The target was a DUF309 domain-containing protein from Roseobacteraceae.

Target sequence: MGWTPAYPAYVPGQTLRPPDDAYADLRETVKPGMTPEELADCRAWTEGWRLFDAEYFWEAHEVWEPIWMQLPPNSAARHVSQAAIQLANAALKIRMGRPGAALRLCKLAREHVIRTNGRQALGMHPTSLLSRIEKVEERLRLCAL

Starting binder sequence: QSFYPPITEETYEELLAAIERSRGEISEEEAEEALRLLEEAKETGRPSSDLLMVMHAYEPNPQ

All structures and binding effects described here were predicted by computation, and experiments might show something different.

## Mutant 1: E30→S

E30, in the binder's second helix, lay against target R98 and A101 and formed a salt bridge with the arginine. The predicted verdict on E30→S was destabilizing for binding. The mutant could not be placed reliably on the target, so its contacts were unknown, but serine probably lacked the charge and reach to hold R98. The starting sequence remained the working design.

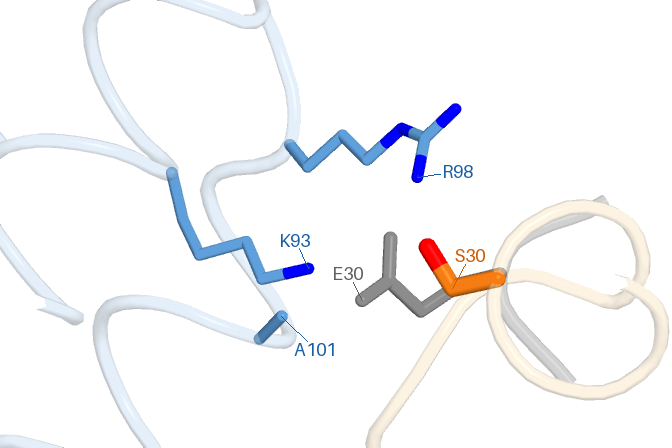
E30→S laid onto the earlier pose, with the old side chain gray, the new one orange, and target K93, R98 and A101 blue. Dashes in these pictures mark polar contacts in a single prediction; the description keeps to bonds found in a majority of the models.

## Mutant 2: I26→V

I26, in the loop between the binder's first two helices, had no lasting contact with the target. With I26→V adopted, the target was predicted to be held far more tightly. V26 rested on target A101, while binder Y4 lost its contact with target E65. The smaller branched side chain may have let the loop settle closer to the target helix. This mutant became the working design.

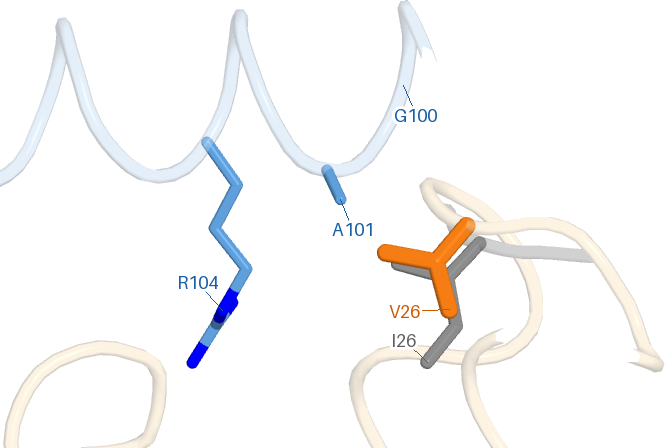
I26→V beside target G100, A101 and R104.

## Mutant 3: E29→M

E29, in the binder's second helix, only grazed target R98. The computed effect of E29→M on binding was strongly negative. Methionine lay against R98, yet the added contact did not pay for the swap. A negative charge near this arginine seemed to be worth more than nonpolar contact with it, and E29 was kept.

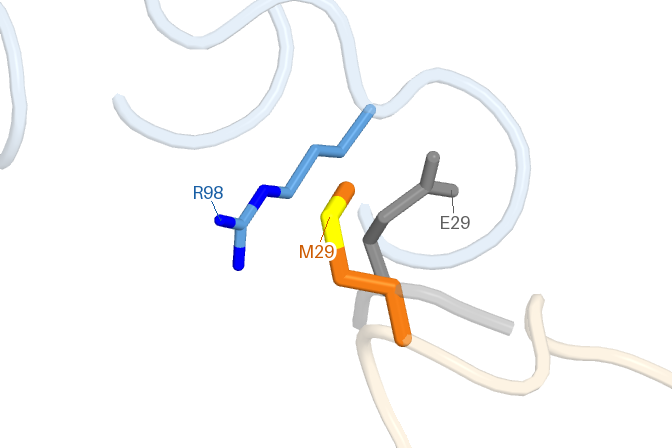
E29→M beside target R98.

## Mutant 4: F3→Y

F3, in the binder's N-terminal loop, leaned on target R27 and M69. The swap F3→Y was predicted to be neutral for binding. Tyrosine kept the contact with M69 but not with R27, suggesting that either aromatic ring could serve here. The working design was unchanged.

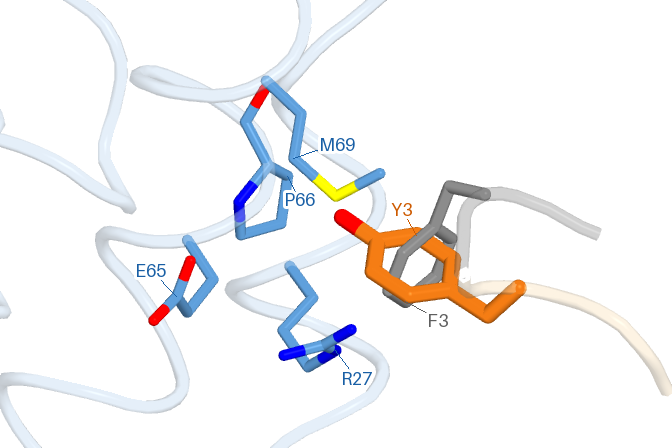
F3→Y near target R27, E65, P66 and M69, with the old binder laid onto the new pose.

## Mutant 5: E59→Y

E59, in the binder's C-terminal tail, made hydrogen bonds to target Q82, Q86 and H112. Were E59→Y adopted, the prediction ran, the target would be held more weakly. Tyrosine found no stable partner, although binder P62 came to rest on target W68 and Q82. The bulky ring probably could not replace the carboxylate as an acceptor in this polar site, and the swap was dropped.

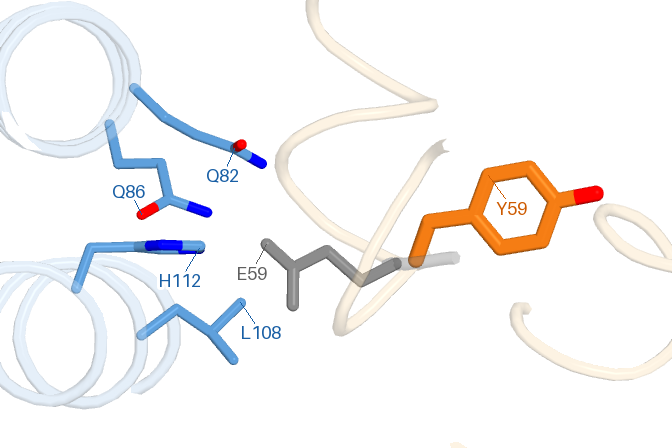
E59→Y with target Q82, Q86, L108 and H112.

## Mutant 6: D50→H

D50, in the binder's third helix, formed a salt bridge with target R17. D50→H had a large negative effect on modelled binding. No dependable bound arrangement emerged. Histidine, larger and mostly uncharged, was presumably a poor partner for the arginine, and the working design kept D50.

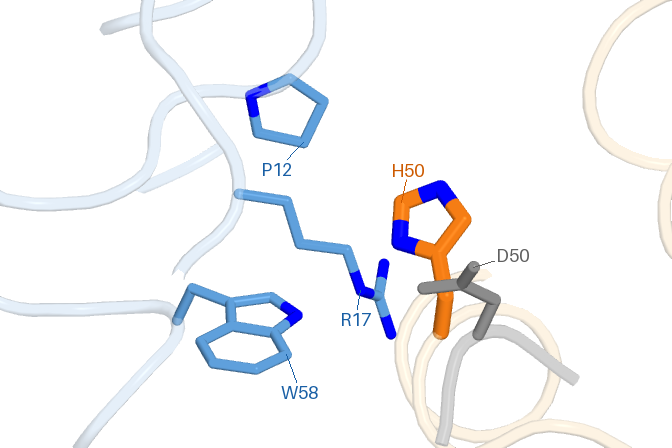
D50→H laid onto the earlier pose, near target P12, R17 and W58.

## Mutant 7: E33→Q

E33, in the binder's second helix, was salt-bridged to target R98. For E33→Q, the computed verdict was neutral. Glutamine made a hydrogen bond to the same arginine, so a polar side chain of equal length could apparently stand in for the charged one. The swap was not carried forward.

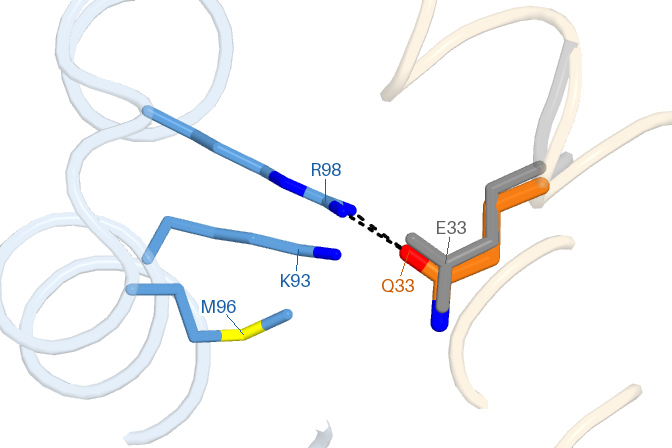
E33→Q with target K93, M96 and R98.

## Mutant 8: E25→F

E25, at the end of the binder's first helix, paired its charge with target R104. With E25→F in place, the target was expected to be held far more weakly. The mutant's position on the target was too uncertain to assign contacts. Loss of the salt bridge was a likely cause, perhaps compounded by the bulk of the ring, and E25 stayed.

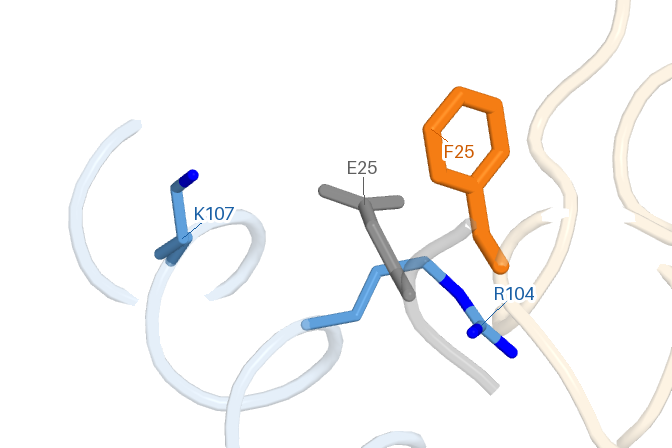
E25→F beside target R104 and K107.

## Mutant 9: F3→Y, I7→M, S22→H, E30→D

In the binder's N-terminal loop, F3→Y replaced a ring that lay on target R27 and M69, and I7→M changed a residue with no regular target partner. S22→H altered a first-helix serine that brushed target R104. E30→D shortened a second-helix glutamate that bridged to target K93 and R98 and touched A101. Their joint effect on predicted binding was positive.

H22 made a hydrogen bond to R104 and D30 kept the R98 bridge, while Y3 only skimmed M69 and M7 remained unengaged. Elsewhere, binder E33 gained a salt bridge to K93, binder D50 gained a hydrogen bond to target W58, and binder V26 shifted from A101 to R104. Binder L52 and H56 lost their packing against target E65 and Q82, respectively. The added polar bonds may have explained the gain, but no single swap could be credited. All four entered the working design.

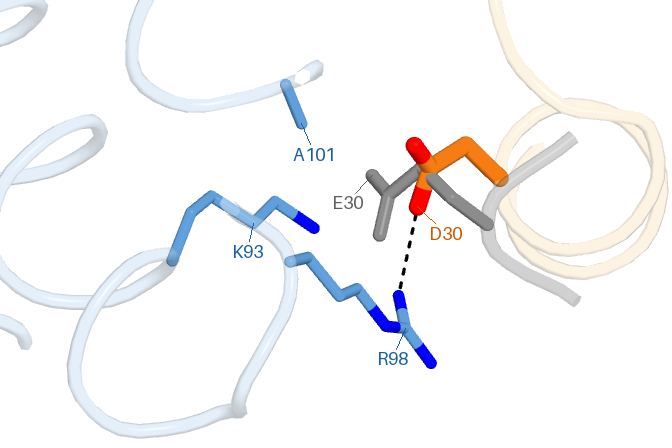
E30→D with target K93, R98 and A101.

## Mutant 10: E29→D

Binder E29 now lay along target R98 and formed a salt bridge with it. Had E29→D been adopted, the target would have been held about equally tightly, according to the prediction. The shorter aspartate scarcely reached R98, and binder Q63 gained a contact with target P73. As the methionine mutant had suggested, nearby negative charge seemed to matter more than close contact. E29 was retained.

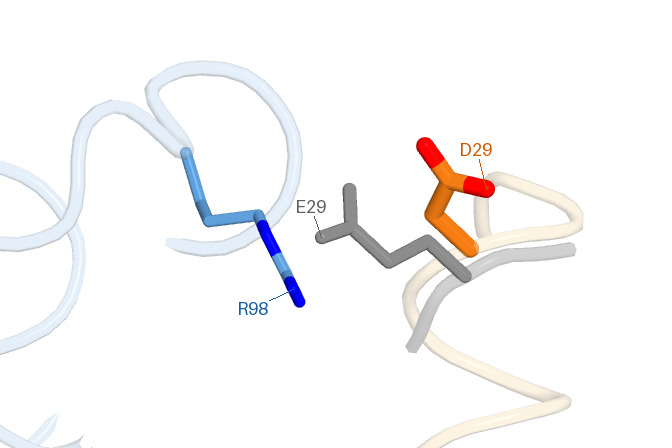
E29→D beside target R98.

## Mutant 11: P5→I, D30→E, D50→Q, A57→L

P5→I changed a binder loop residue resting on target M69, while D30→E and D50→Q changed the salt-bridge partners of target R98 and R17. A57→L enlarged a third-helix residue that touched target L105 and made a backbone hydrogen bond to target R104. The set was computed to be strongly destabilizing for binding.

No trustworthy complex was obtained, and the set was discarded. Glutamate had already served at position 30, so suspicion fell more on the lost charge at 50, the bulk at 57 or the loss of the rigid proline. These causes could not be separated.

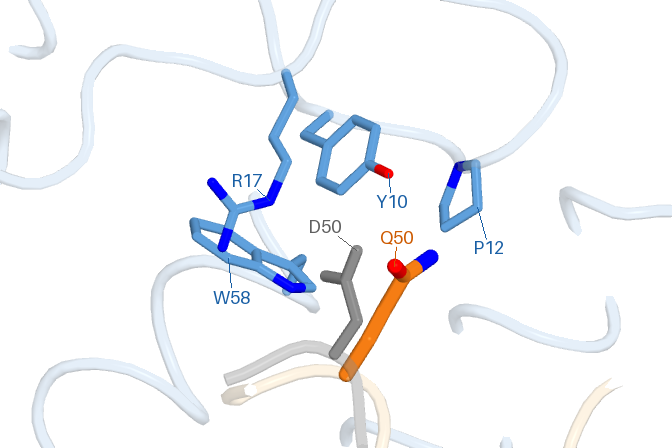
D50→Q laid onto the earlier pose, near target Y10, P12, R17 and W58.

## Mutant 12: A57→V

Binder A57 offered only a methyl group to target L105, alongside its backbone hydrogen bond to target R104. The effect of A57→V on modelled binding was positive. Valine preserved both interactions. In addition, binder E25 packed against R104, and binder D30 lay against target R98 and hydrogen-bonded to the backbone of target A101. A little more nonpolar bulk probably filled the space by L105 and seated the binder better. The swap joined the working design.

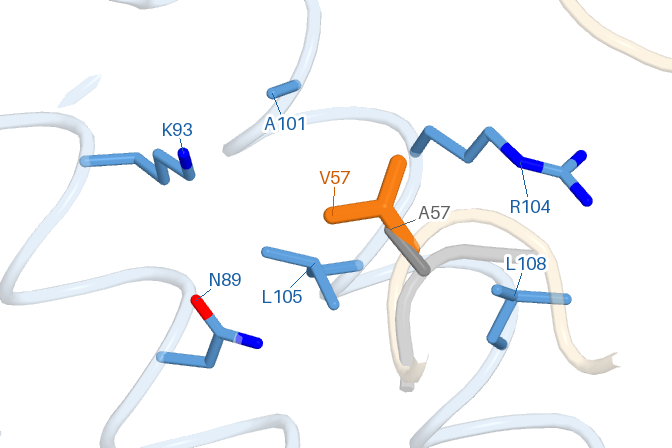
A57→V among target N89, K93, A101, R104, L105 and L108.

## Mutant 13: Y4→F, E29→Y, E33→D, E59→L

Y4→F changed a binder loop residue that hydrogen-bonded to target E62. In the second helix, E29→Y replaced a charged partner of target R98, and E33→D shortened one shared by target K93 and R98. In the tail, E59→L replaced a residue that hydrogen-bonded to target Q86 and H112 and touched L108. The predicted verdict was strongly destabilizing.

F4 lay on target M69 and Y29 on R98, D33 bridged only to R98, and L59 had no settled contact. Binder V26, D30 and L52 gained contacts with target A101, K93 and E65, respectively. Binder Y3 and E25 lost packing on target R27 and R104, and D30 lost its bond to the A101 backbone. The loss of polar bonds probably outweighed the gains, though no swap could be singled out. None was kept.

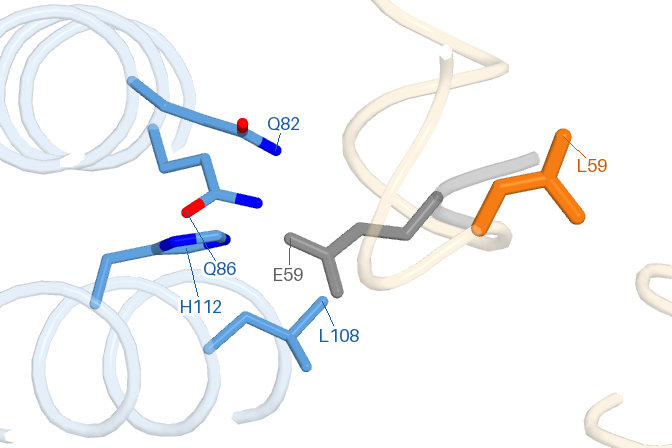
E59→L with target Q82, Q86, L108 and H112.

## Mutant 14: E29→L

Binder E29 still rested on target R98 in a salt bridge. With E29→L, the target was predicted to be held far more weakly. The mutant had no well-defined placement, but the result fitted the earlier pattern at this position, where aspartate was tolerated and methionine was not. Charge again seemed to be the requirement, and the glutamate stayed.

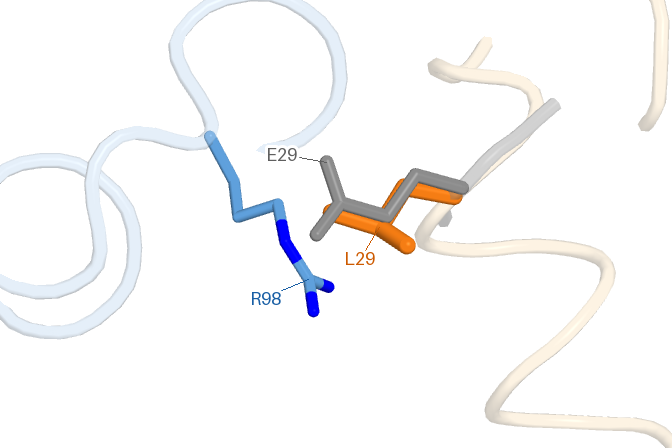
E29→L laid onto the earlier pose, beside target R98.

## Mutant 15: L52→R

L52, in the binder's third helix, made only glancing contact with target H61 and E65. The computed effect of L52→R on binding was neutral. Arginine lay against E65 and formed a salt bridge with it, but the cost of desolvating and ordering a long charged side chain may have cancelled the benefit. The working design kept leucine.

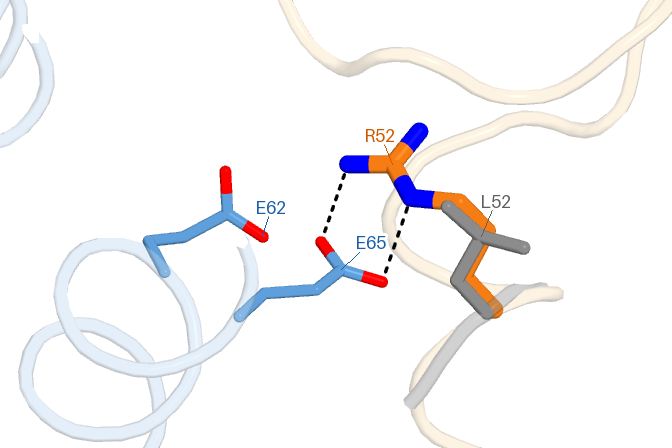
L52→R beside target E62 and E65.

## Mutant 16: A18→G

A18, in the binder's first helix, lay away from the target. A18→G was predicted to be destabilizing for binding. Glycine made no contact either, so the interface offered no explanation. Its flexibility may have loosened the helix that presented H22 and E25 to target R104. The swap was dropped.

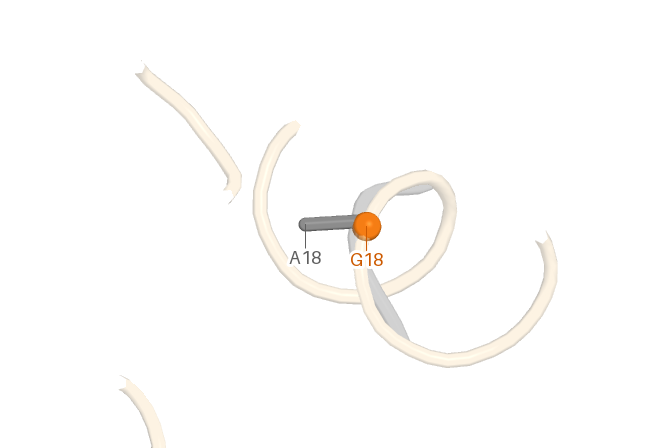
A18→G, with no target residue close enough to be drawn.

## Mutant 17: E59→L

Binder E59 hydrogen-bonded to target Q86 and H112 and leaned on target L108. Were E59→L adopted alone, the modelled hold on the target would be weaker. Leucine merely brushed target Q82, Q86, R104 and L108, while binder V26 regained contact with target A101. As with tyrosine, the missing hydrogen bonds were the likely cost, and E59 was kept.

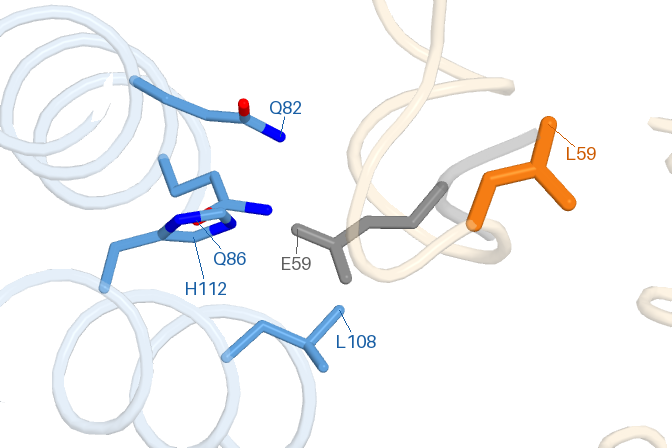
E59→L near target Q82, Q86, L108 and H112.

## Mutant 18: E33→S

Binder E33 formed salt bridges with target K93 and R98. The effect of E33→S on predicted binding was strongly negative. Serine made no persistent contact, and binder D30, D50 and M53 lost hydrogen bonds to target A101, Y10 and N89, respectively, although binder Y4 gained contact with target M69. Since glutamine had been tolerated in an earlier working design, lost reach may have mattered more than lost charge. The swap was rejected.

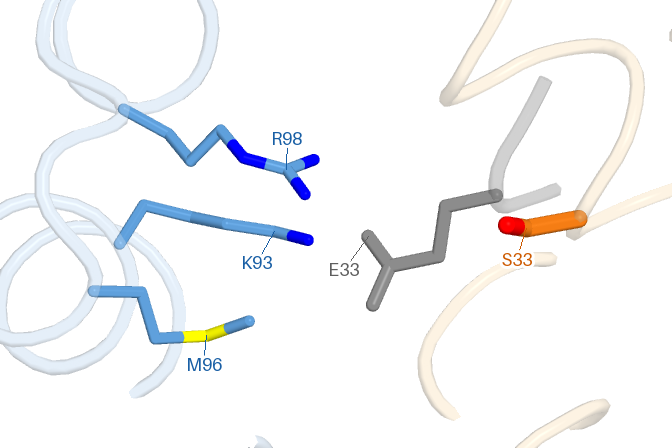
E33→S with target K93, M96 and R98.

## The final design and the target's preferences

The best design was mutant 12, which carried F3→Y, I7→M, S22→H, I26→V, E30→D and A57→V and was predicted to bind far better than the start.

Final binder sequence: QSYYPPMTEETYEELLAAIERHRGEVSEEDAEEALRLLEEAKETGRPSSDLLMVMHVYEPNPQ

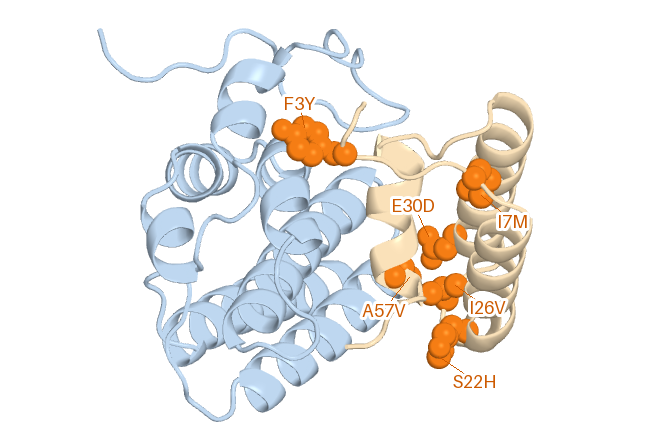
The final complex, with the target pale blue, the binder pale orange and the side chains that differ from the start as orange spheres.

The predictions favored acidic side chains facing the target's basic patch of K93, R98 and R104. On the binder, this meant glutamate at 25, either acid at 29 and 30, and a long polar residue such as glutamate or glutamine at 33. They also favored binder D50 against target R17, Y10 and W58, and binder E59 against target Q86 and H112.

Valine was preferred to isoleucine at binder position 26, and to alanine at 57, beside target L105. In the third helix, binder M53 lay against target W58, H61, N89 and L92, and binder H56 against target W68 and I85, though neither was varied.

The predictions disfavored replacing the interface acids with nonpolar, aromatic or very short side chains, and placing glycine at 18 in the first helix. New contacts alone were a poor guide, since neither methionine packing at 29 nor an added salt bridge at 52 improved computed binding.